Mutations in a nanobody designed against a FeoA domain protein

The target is the FeoA domain protein of Clostridium baratii: MELINLKPGEHGIIDSIKGDSKLTKRLLALGCIEGTEIIMKMAAPLGDPLIINFRGFDLAIRKKDAKNIILLA

The starting nanobody, numbered sequentially along its chain, is: EVQLQESGGGLVQAGGSLRLSCAASGSTSSILVYGWYRQAPGKQREVVAVITDDGGATYVDSVKGRFTISRDNAKNTVYLQMNSLKPEDTAVYYCNVLLAGPDLGQEWGKGTLVTVSS

In silico complex, binder last:
Amino acid sequence: MELINLKPGEHGIIDSIKGDSKLTKRLLALGCIEGTEIIMKMAAPLGDPLIINFRGFDLAIRKKDAKNIILLA
Amino acid sequence: EVQLQESGGGLVQAGGSLRLSCAASGSTSSILVYGWYRQAPGKQREVVAVITDDGGATYVDSVKGRFTISRDNAKNTVYLQMNSLKPEDTAVYYCNVLLAGPDLGQEWGKGTLVTVSS
């Protein structure tokens, strides 16, 4: 299941993060890895970016990058 | 808390260009998304463009190819370059930020008027 399928307020557990991008490295540095619980808080106007929370941190991520974040079913 | 100050509005002929600026001050590390919105007379406020801290930008279809949102992280300033202006772009333009926090707060600027004459 992709992160983009979560509704506001829903949670998921990260199964995998695809790619080796600046976003991937930023997530790792913040402790956002496989097994981390992630909360979808809202989509910004126009539907992009998405606002997520993990471990108490709020982060804006682009919808195209969110497709690389796979959640456990 | 964050304070926003817009500048750069004015009167311009159709086909012309303007560049709007929005300087942010205060707790700027909490800003998740910068945005430009506009409100034409008698209409609801609408989103024009948004930009993230990594520079990713999204635009409403009516301005794609004509407007460019950008930011200068060192100055905590976001810009809207408006080219090929049309009379229908006439509006008060507002800077907006979405803020980190339990309620994902927002702050708005006072607005700057852009008038495009035909």

All structures and outcomes described here come from model predictions, and none has been measured experimentally.

The first round introduces Val33Tyr/Gly56Arg/Ala100Arg, which scores far below the starting design. Originally, Val33 in CDR1 grazes the target's Pro49, Ile51 and Ala60, Gly56 in CDR2 just reaches its Arg62, and Ala100 in CDR3 rests against its Asp58. The variant has no reliable pose. Three larger side chains may crowd the interface, and Arg56 may repel Arg62, but their effects cannot be separated. The starting design remains the running best.

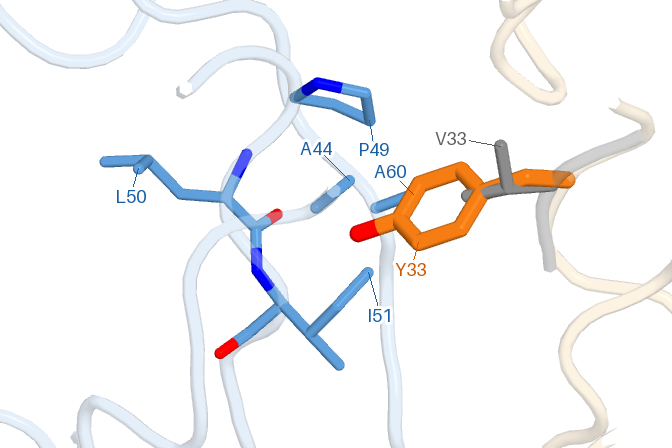
Val33Tyr laid onto the starting pose near target Pro49, Ile51 and Ala60, with the old side chain gray, the new one orange and target residues blue. These views use one predicted model apiece and draw its polar contacts as dashes; the text goes by what most predictions agree on, which may be fewer bonds.

Thr52Asn, in round two, scores level with the running best. Both side chains lie against the target's Pro49, so this exchange of small polar residues in CDR2 appears to alter little. It is not retained.

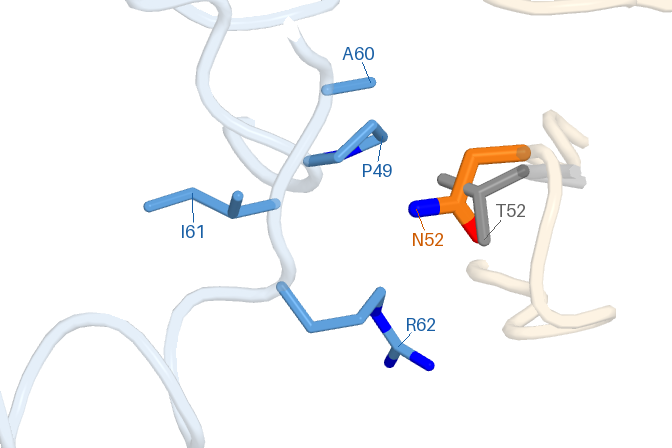
Thr52Asn beside target Pro49, Ala60 and Arg62.

Round three tries Asp53Thr and scores above the running best. Asp53 in CDR2 forms a salt bridge with the target's Arg26, whereas threonine has no stable contact. The contacts do not explain the gain, though they show that this bridge is dispensable in the model. Thr53 is carried forward.

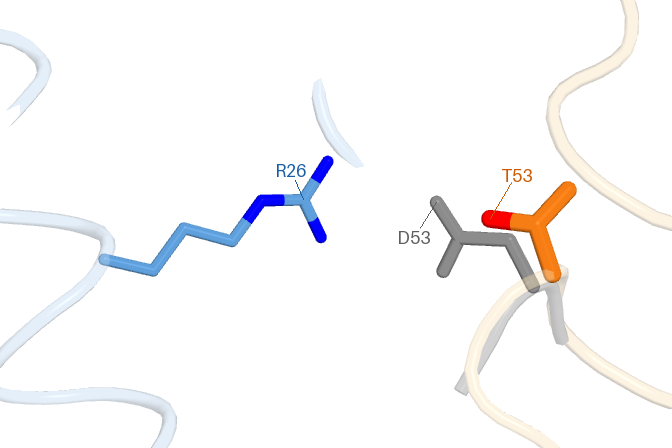
Asp53Thr and target Arg26.

With Thr52Asp in round four, the design scores about the same as the running best. Position 52 gives up its packing on the target's Pro49 and only brushes Pro49, Ala60 and Arg62. Meanwhile, binder Val33 settles against Pro49 and binder Asp54 pairs with the target's Arg26. These shifts may offset one another, and the mutation is set aside.

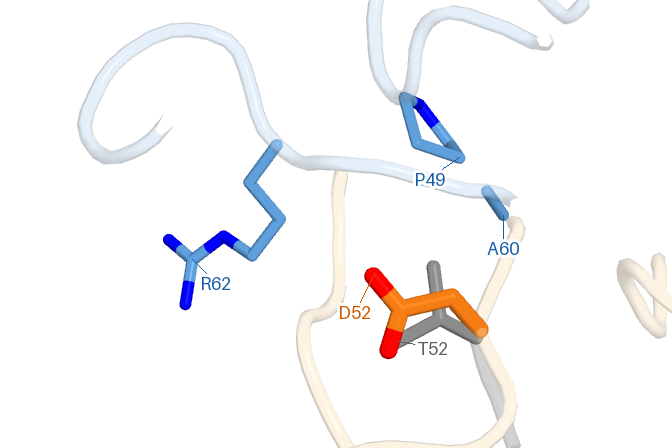
Thr52Asp near target Pro49, Ala60 and Arg62.

Round five combines Val50His/Thr52Asp/Thr58Asp in CDR2, and the result scores above the running best. Val50 only skims the target's Asp48 and Pro49, but histidine lies against the loop residues Ala44, Pro45 and Leu46 and hydrogen bonds to the Leu46 backbone. Its ring offers both a flat surface and polar nitrogens, which suits a hydrophobic loop with exposed backbone. Asp52 trades Pro49 for a salt bridge with the target's Arg62. Binder Asp58 also pairs with Arg62 and preserves threonine's contact with Leu46, although it approaches the like-charged target Asp48. Since Thr52Asp alone was neutral, the gain probably requires one or both of its companions. All three are kept.

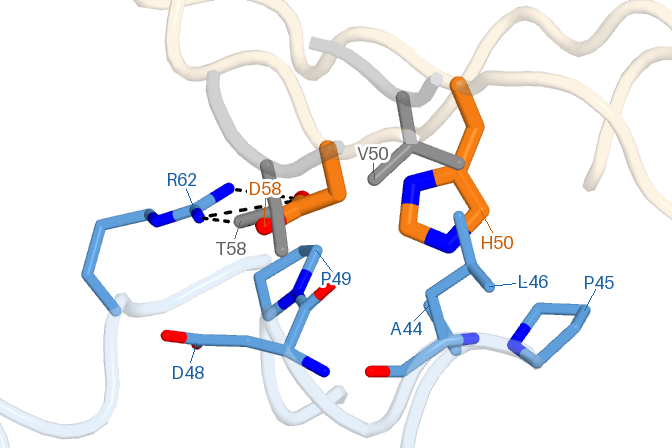
Val50His and Thr58Asp with target Ala44, Pro45, Leu46, Asp48 and Arg62.

In round six, His50Val/Thr53Asn/Asp58Thr scores below the running best. Valine loses the histidine's packing and hydrogen bond along the target loop. Thr58 still meets the target's Leu46 but offers Arg62 a hydrogen bond in place of a salt bridge, and binder Asp52 loses its bridge too. Neither residue at position 53 holds a contact, so the two reversions are the likelier cause.

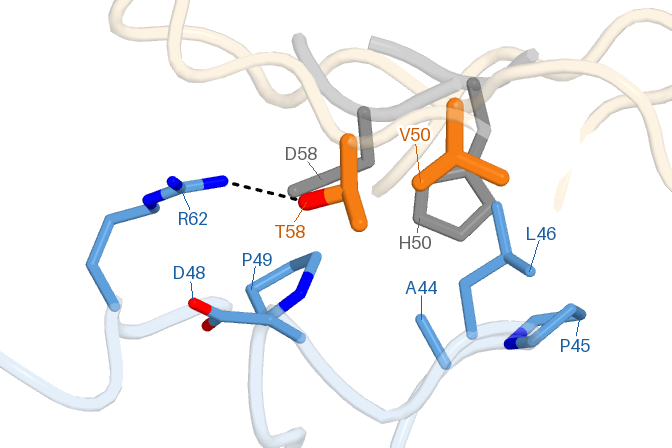
His50Val and Asp58Thr near target Pro45, Leu46 and Arg62.

Round seven, His50Val/Asp58Thr/Leu99Lys, also scores below the running best. Position 99 in CDR3 has no lasting contact as either leucine or lysine. The histidine's hold on the target loop and both bridges to Arg62 disappear again, and renewed packing of binder Val33 on the target's Pro49 evidently does not compensate.

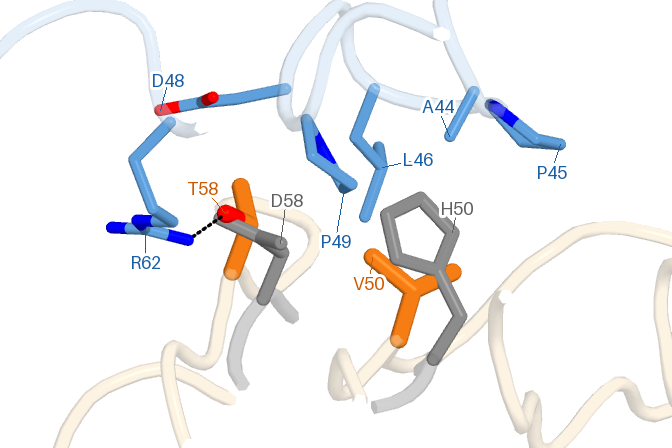
His50Val and Asp58Thr beside target Ala44, Leu46, Pro49 and Arg62.

For round eight the mutations are His50Val/Asp58Thr/Gln106Glu, and the variant scores below the running best. Position 106 in CDR3 makes no consistent contact before or after, and the other changes repeat those of round seven. Three losses with different third mutations implicate the shared pair. They also suggest that Asp52 needs His50, binder Asp58 or both to engage the target's Arg62. None of these variants is kept.

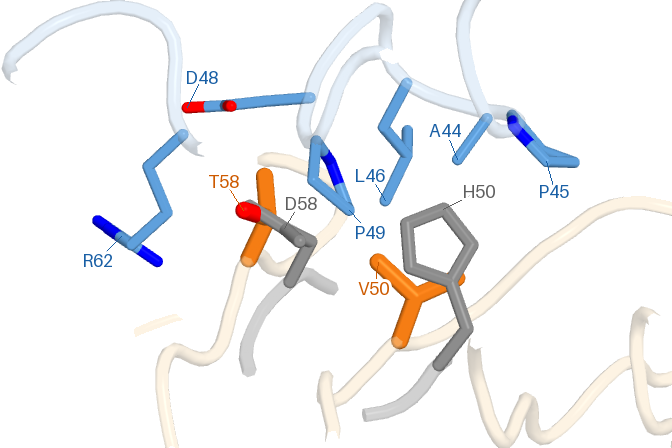
His50Val and Asp58Thr with target Pro45, Leu46, Asp48 and Arg62.

Leu32His/Leu98Val/Leu104Glu, in round nine, scores far below the running best. The three leucines cover the target's strands: Leu32 in CDR1 lies on Ile51 and Asp58, Leu98 in CDR3 on Met42 and Ile51, and Leu104 on Lys41, Met42 and Ile51. After mutation, the model cannot place the nanobody with confidence. Shortening one leucine and making two polar plausibly dismantles the hydrophobic cluster around Ile51, so the variant is discarded without singling out any one cause.

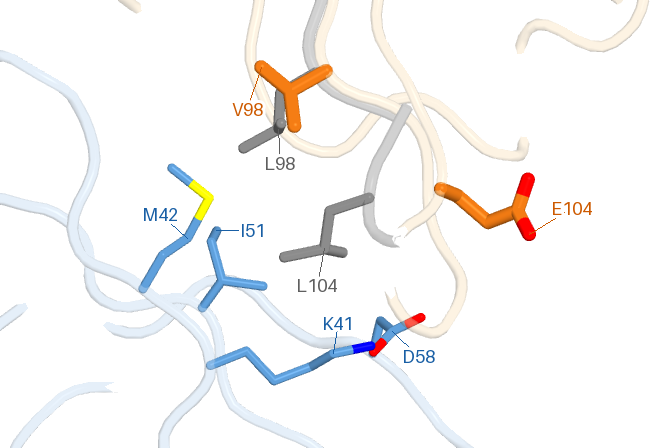
Leu104Glu and Leu98Val laid onto the earlier pose, with target Lys41, Met42, Ile51 and Asp58.

Round ten brings Leu32Phe/Ala57Val/Pro102Leu, which likewise scores far below the running best and is dropped. Phe32 keeps the leucine's contacts with the target's Ile51 and Asp58, while positions 57 and 102 remain at the fringe of Arg62 and Lys41, respectively. Elsewhere, binder Val33 gains the target's Pro49, but Leu98 loses Ile51 and Ala100 loses target Asp58. The bulkier ring, or the loss of a loop-stiffening proline, may displace CDR3.

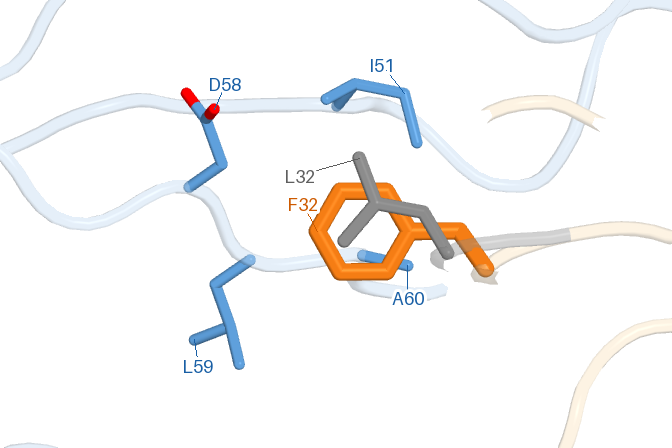
Leu32Phe against target Ile51, Asp58, Leu59 and Ala60.

Tested alone in round eleven, Leu104Phe scores below the running best. Phenylalanine retains the target's Lys41 and Met42 but no longer packs on Ile51, and binder Leu98 loses Ile51 as well. In this setting the rigid ring seems to fit less closely than leucine, which stays in place.

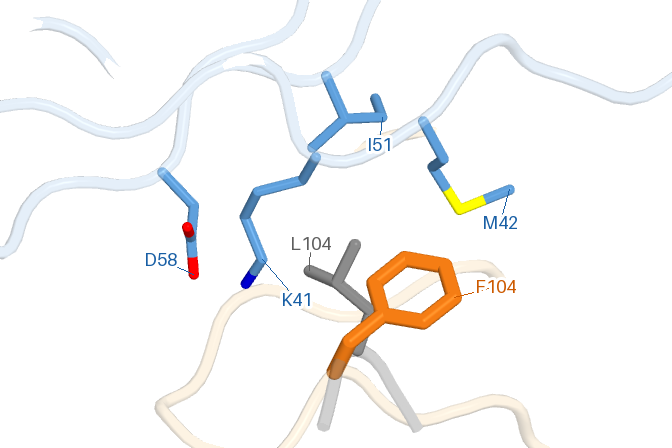
Leu104Phe with target Lys41, Met42 and Ile51.

The twelfth round yields Asp52Asn/Pro102Tyr/Leu104Val, scoring below the running best. Neutral Asn52 rests on the target's Pro49 and replaces the Arg62 salt bridge with a hydrogen bond. Tyr102 gains a backbone hydrogen bond with the target's Lys41, which proline scarcely reached, and Val104 keeps the leucine's partners. Binder Leu98, however, comes away from both Met42 and Ile51. Either the lost charge or the loosened packing could account for the decline, and the running best is unchanged.

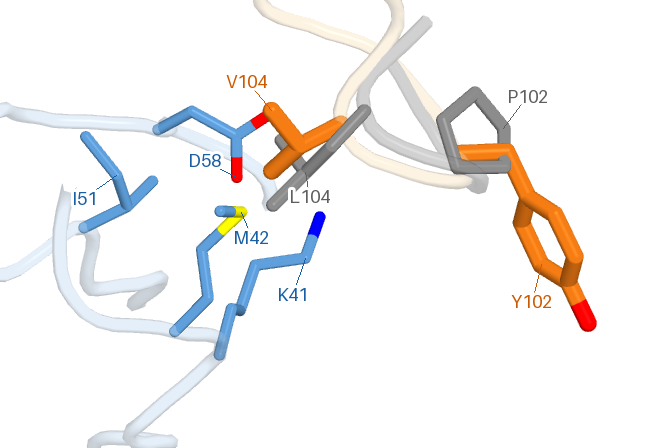
Leu104Val and Pro102Tyr near target Lys41, Met42 and Ile51.

Gly101Arg, in round thirteen, scores below the running best. This CDR3 glycine makes backbone hydrogen bonds with the target's Lys41 and Asp58; arginine keeps only the latter and adds no salt bridge. The loop may need glycine's flexibility, or the positive charge may be unwelcome near Lys41. Glycine is retained.

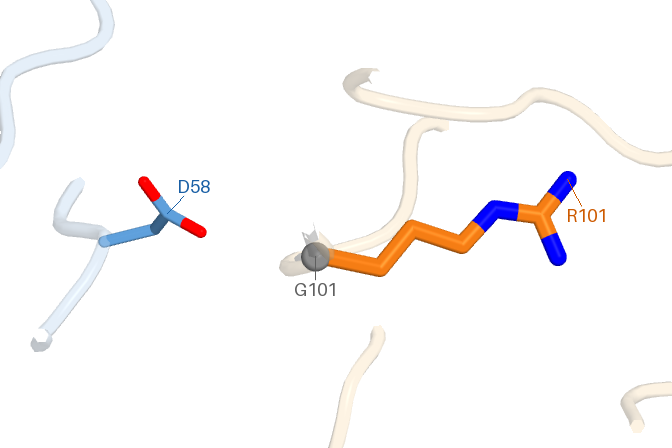
Gly101Arg beside target Asp58.

In round fourteen, Ala57Leu/Tyr59Glu/Leu98Val scores far below the running best and is set aside. Positions 57 and 59 in CDR2 remain marginal to the target's Arg62 and Leu46. Val98, shorter than leucine, loses Ile51 and only grazes Met42. Binder His50 also slips off the target's Pro45, although framework Tyr37 and Val60 gain Pro45 and Leu46, respectively. Both variants containing Leu98Val fare very poorly, which suggests that leucine's reach matters, though the mutation is never tested alone.

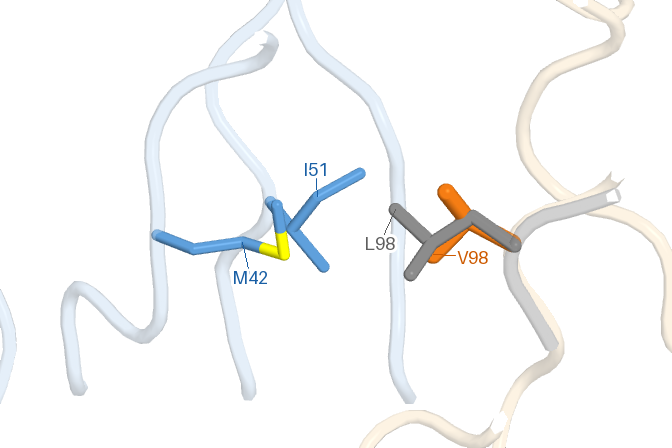
Leu98Val with target Met42 and Ile51.

Round fifteen introduces Gly56Glu/Leu104Phe/Gln106Asp, and this design scores above the running best. Glu56 keeps glycine's backbone hydrogen bond with the target's Arg62, packs against that residue, and forms salt bridges with both Arg62 and the helical Lys64. Phe104 now retains the target's Lys41, Met42 and Ile51 and extends to its Asp58. Position 106 still has no stable partner, and binder Gly101 loses its bond to Lys41, so that bond appears expendable. Because Leu104Phe alone was unfavorable, the glutamate's match to two positive residues is the most plausible source of the gain, though it is not isolated. All three mutations are carried forward.

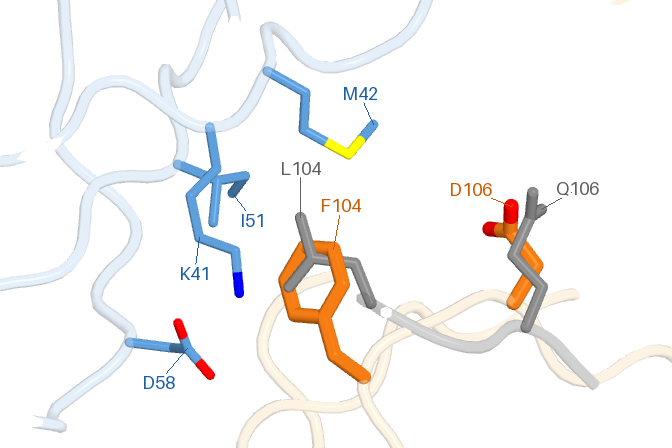
Leu104Phe and Gln106Asp with target Lys41, Met42, Ile51 and Asp58.

Ala100Gly, in round sixteen, scores on a par with the running best. Removing the methyl group leaves only a faint contact with the target's Asp58, suggesting that this packing contributes little. Alanine remains.

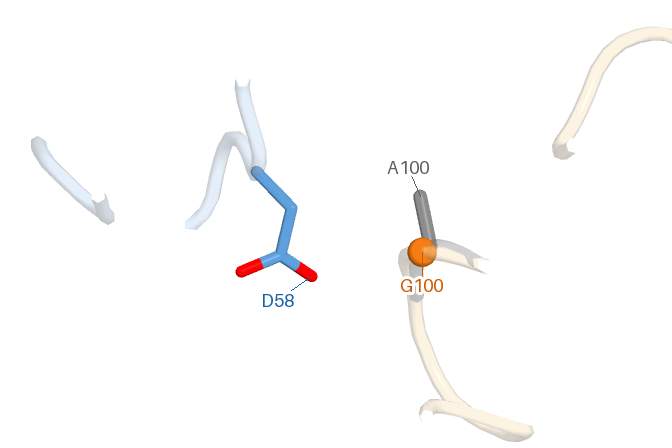
Ala100Gly near target Asp58.

The best design overall is that of round fifteen, which has a confidently predicted interface and scores far above the start. It carries Val50His/Thr52Asp/Asp53Thr/Gly56Glu/Thr58Asp/Leu104Phe/Gln106Asp, and its sequence is: EVQLQESGGGLVQAGGSLRLSCAASGSTSSILVYGWYRQAPGKQREVVAHIDTDGEADYVDSVKGRFTISRDNAKNTVYLQMNSLKPEDTAVYYCNVLLAGPDFGDEWGKGTLVTVSS

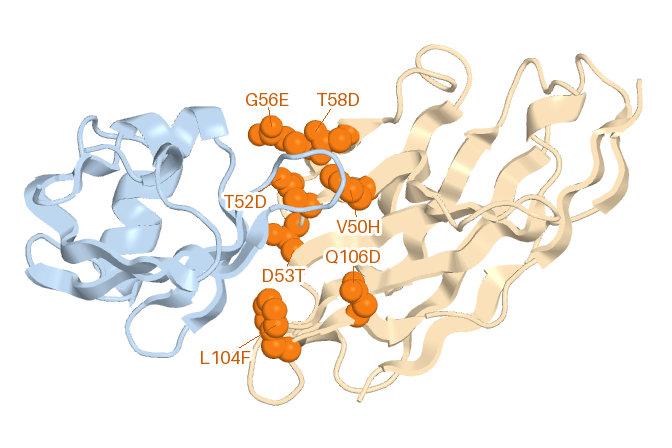
The final complex, with the target pale blue, the nanobody pale orange and side chains that differ from the start as orange spheres.

The predictions favor a binder that serves three parts of this target. On the strands, Met42 and Ile51 call for hydrophobic cover, best supplied here by binder Leu32 and Leu98, with leucine or, in the right combination, phenylalanine at position 104. Binder Gly101 adds a backbone hydrogen bond with target Asp58. The target's Ala44 to Leu46 loop suits a side chain that can both pack and hydrogen bond, as binder His50 does, with support from framework Tyr37 and Val47. The target's Arg62 and Lys64 favor acidic partners, provided by binder Asp52, Glu56 and Asp58, which are supported in combinations rather than individually.

The same predictions argue against shortening Leu98, making the hydrophobic cluster polar, placing arginine at binder position 101, or reverting positions 50 and 58 together. Added bulk at binder positions 32, 33, 57, 100 and 102 also warrants caution, although it appears only in variants with several mutations. A salt bridge to the target's Arg26 is not required for a favorable prediction.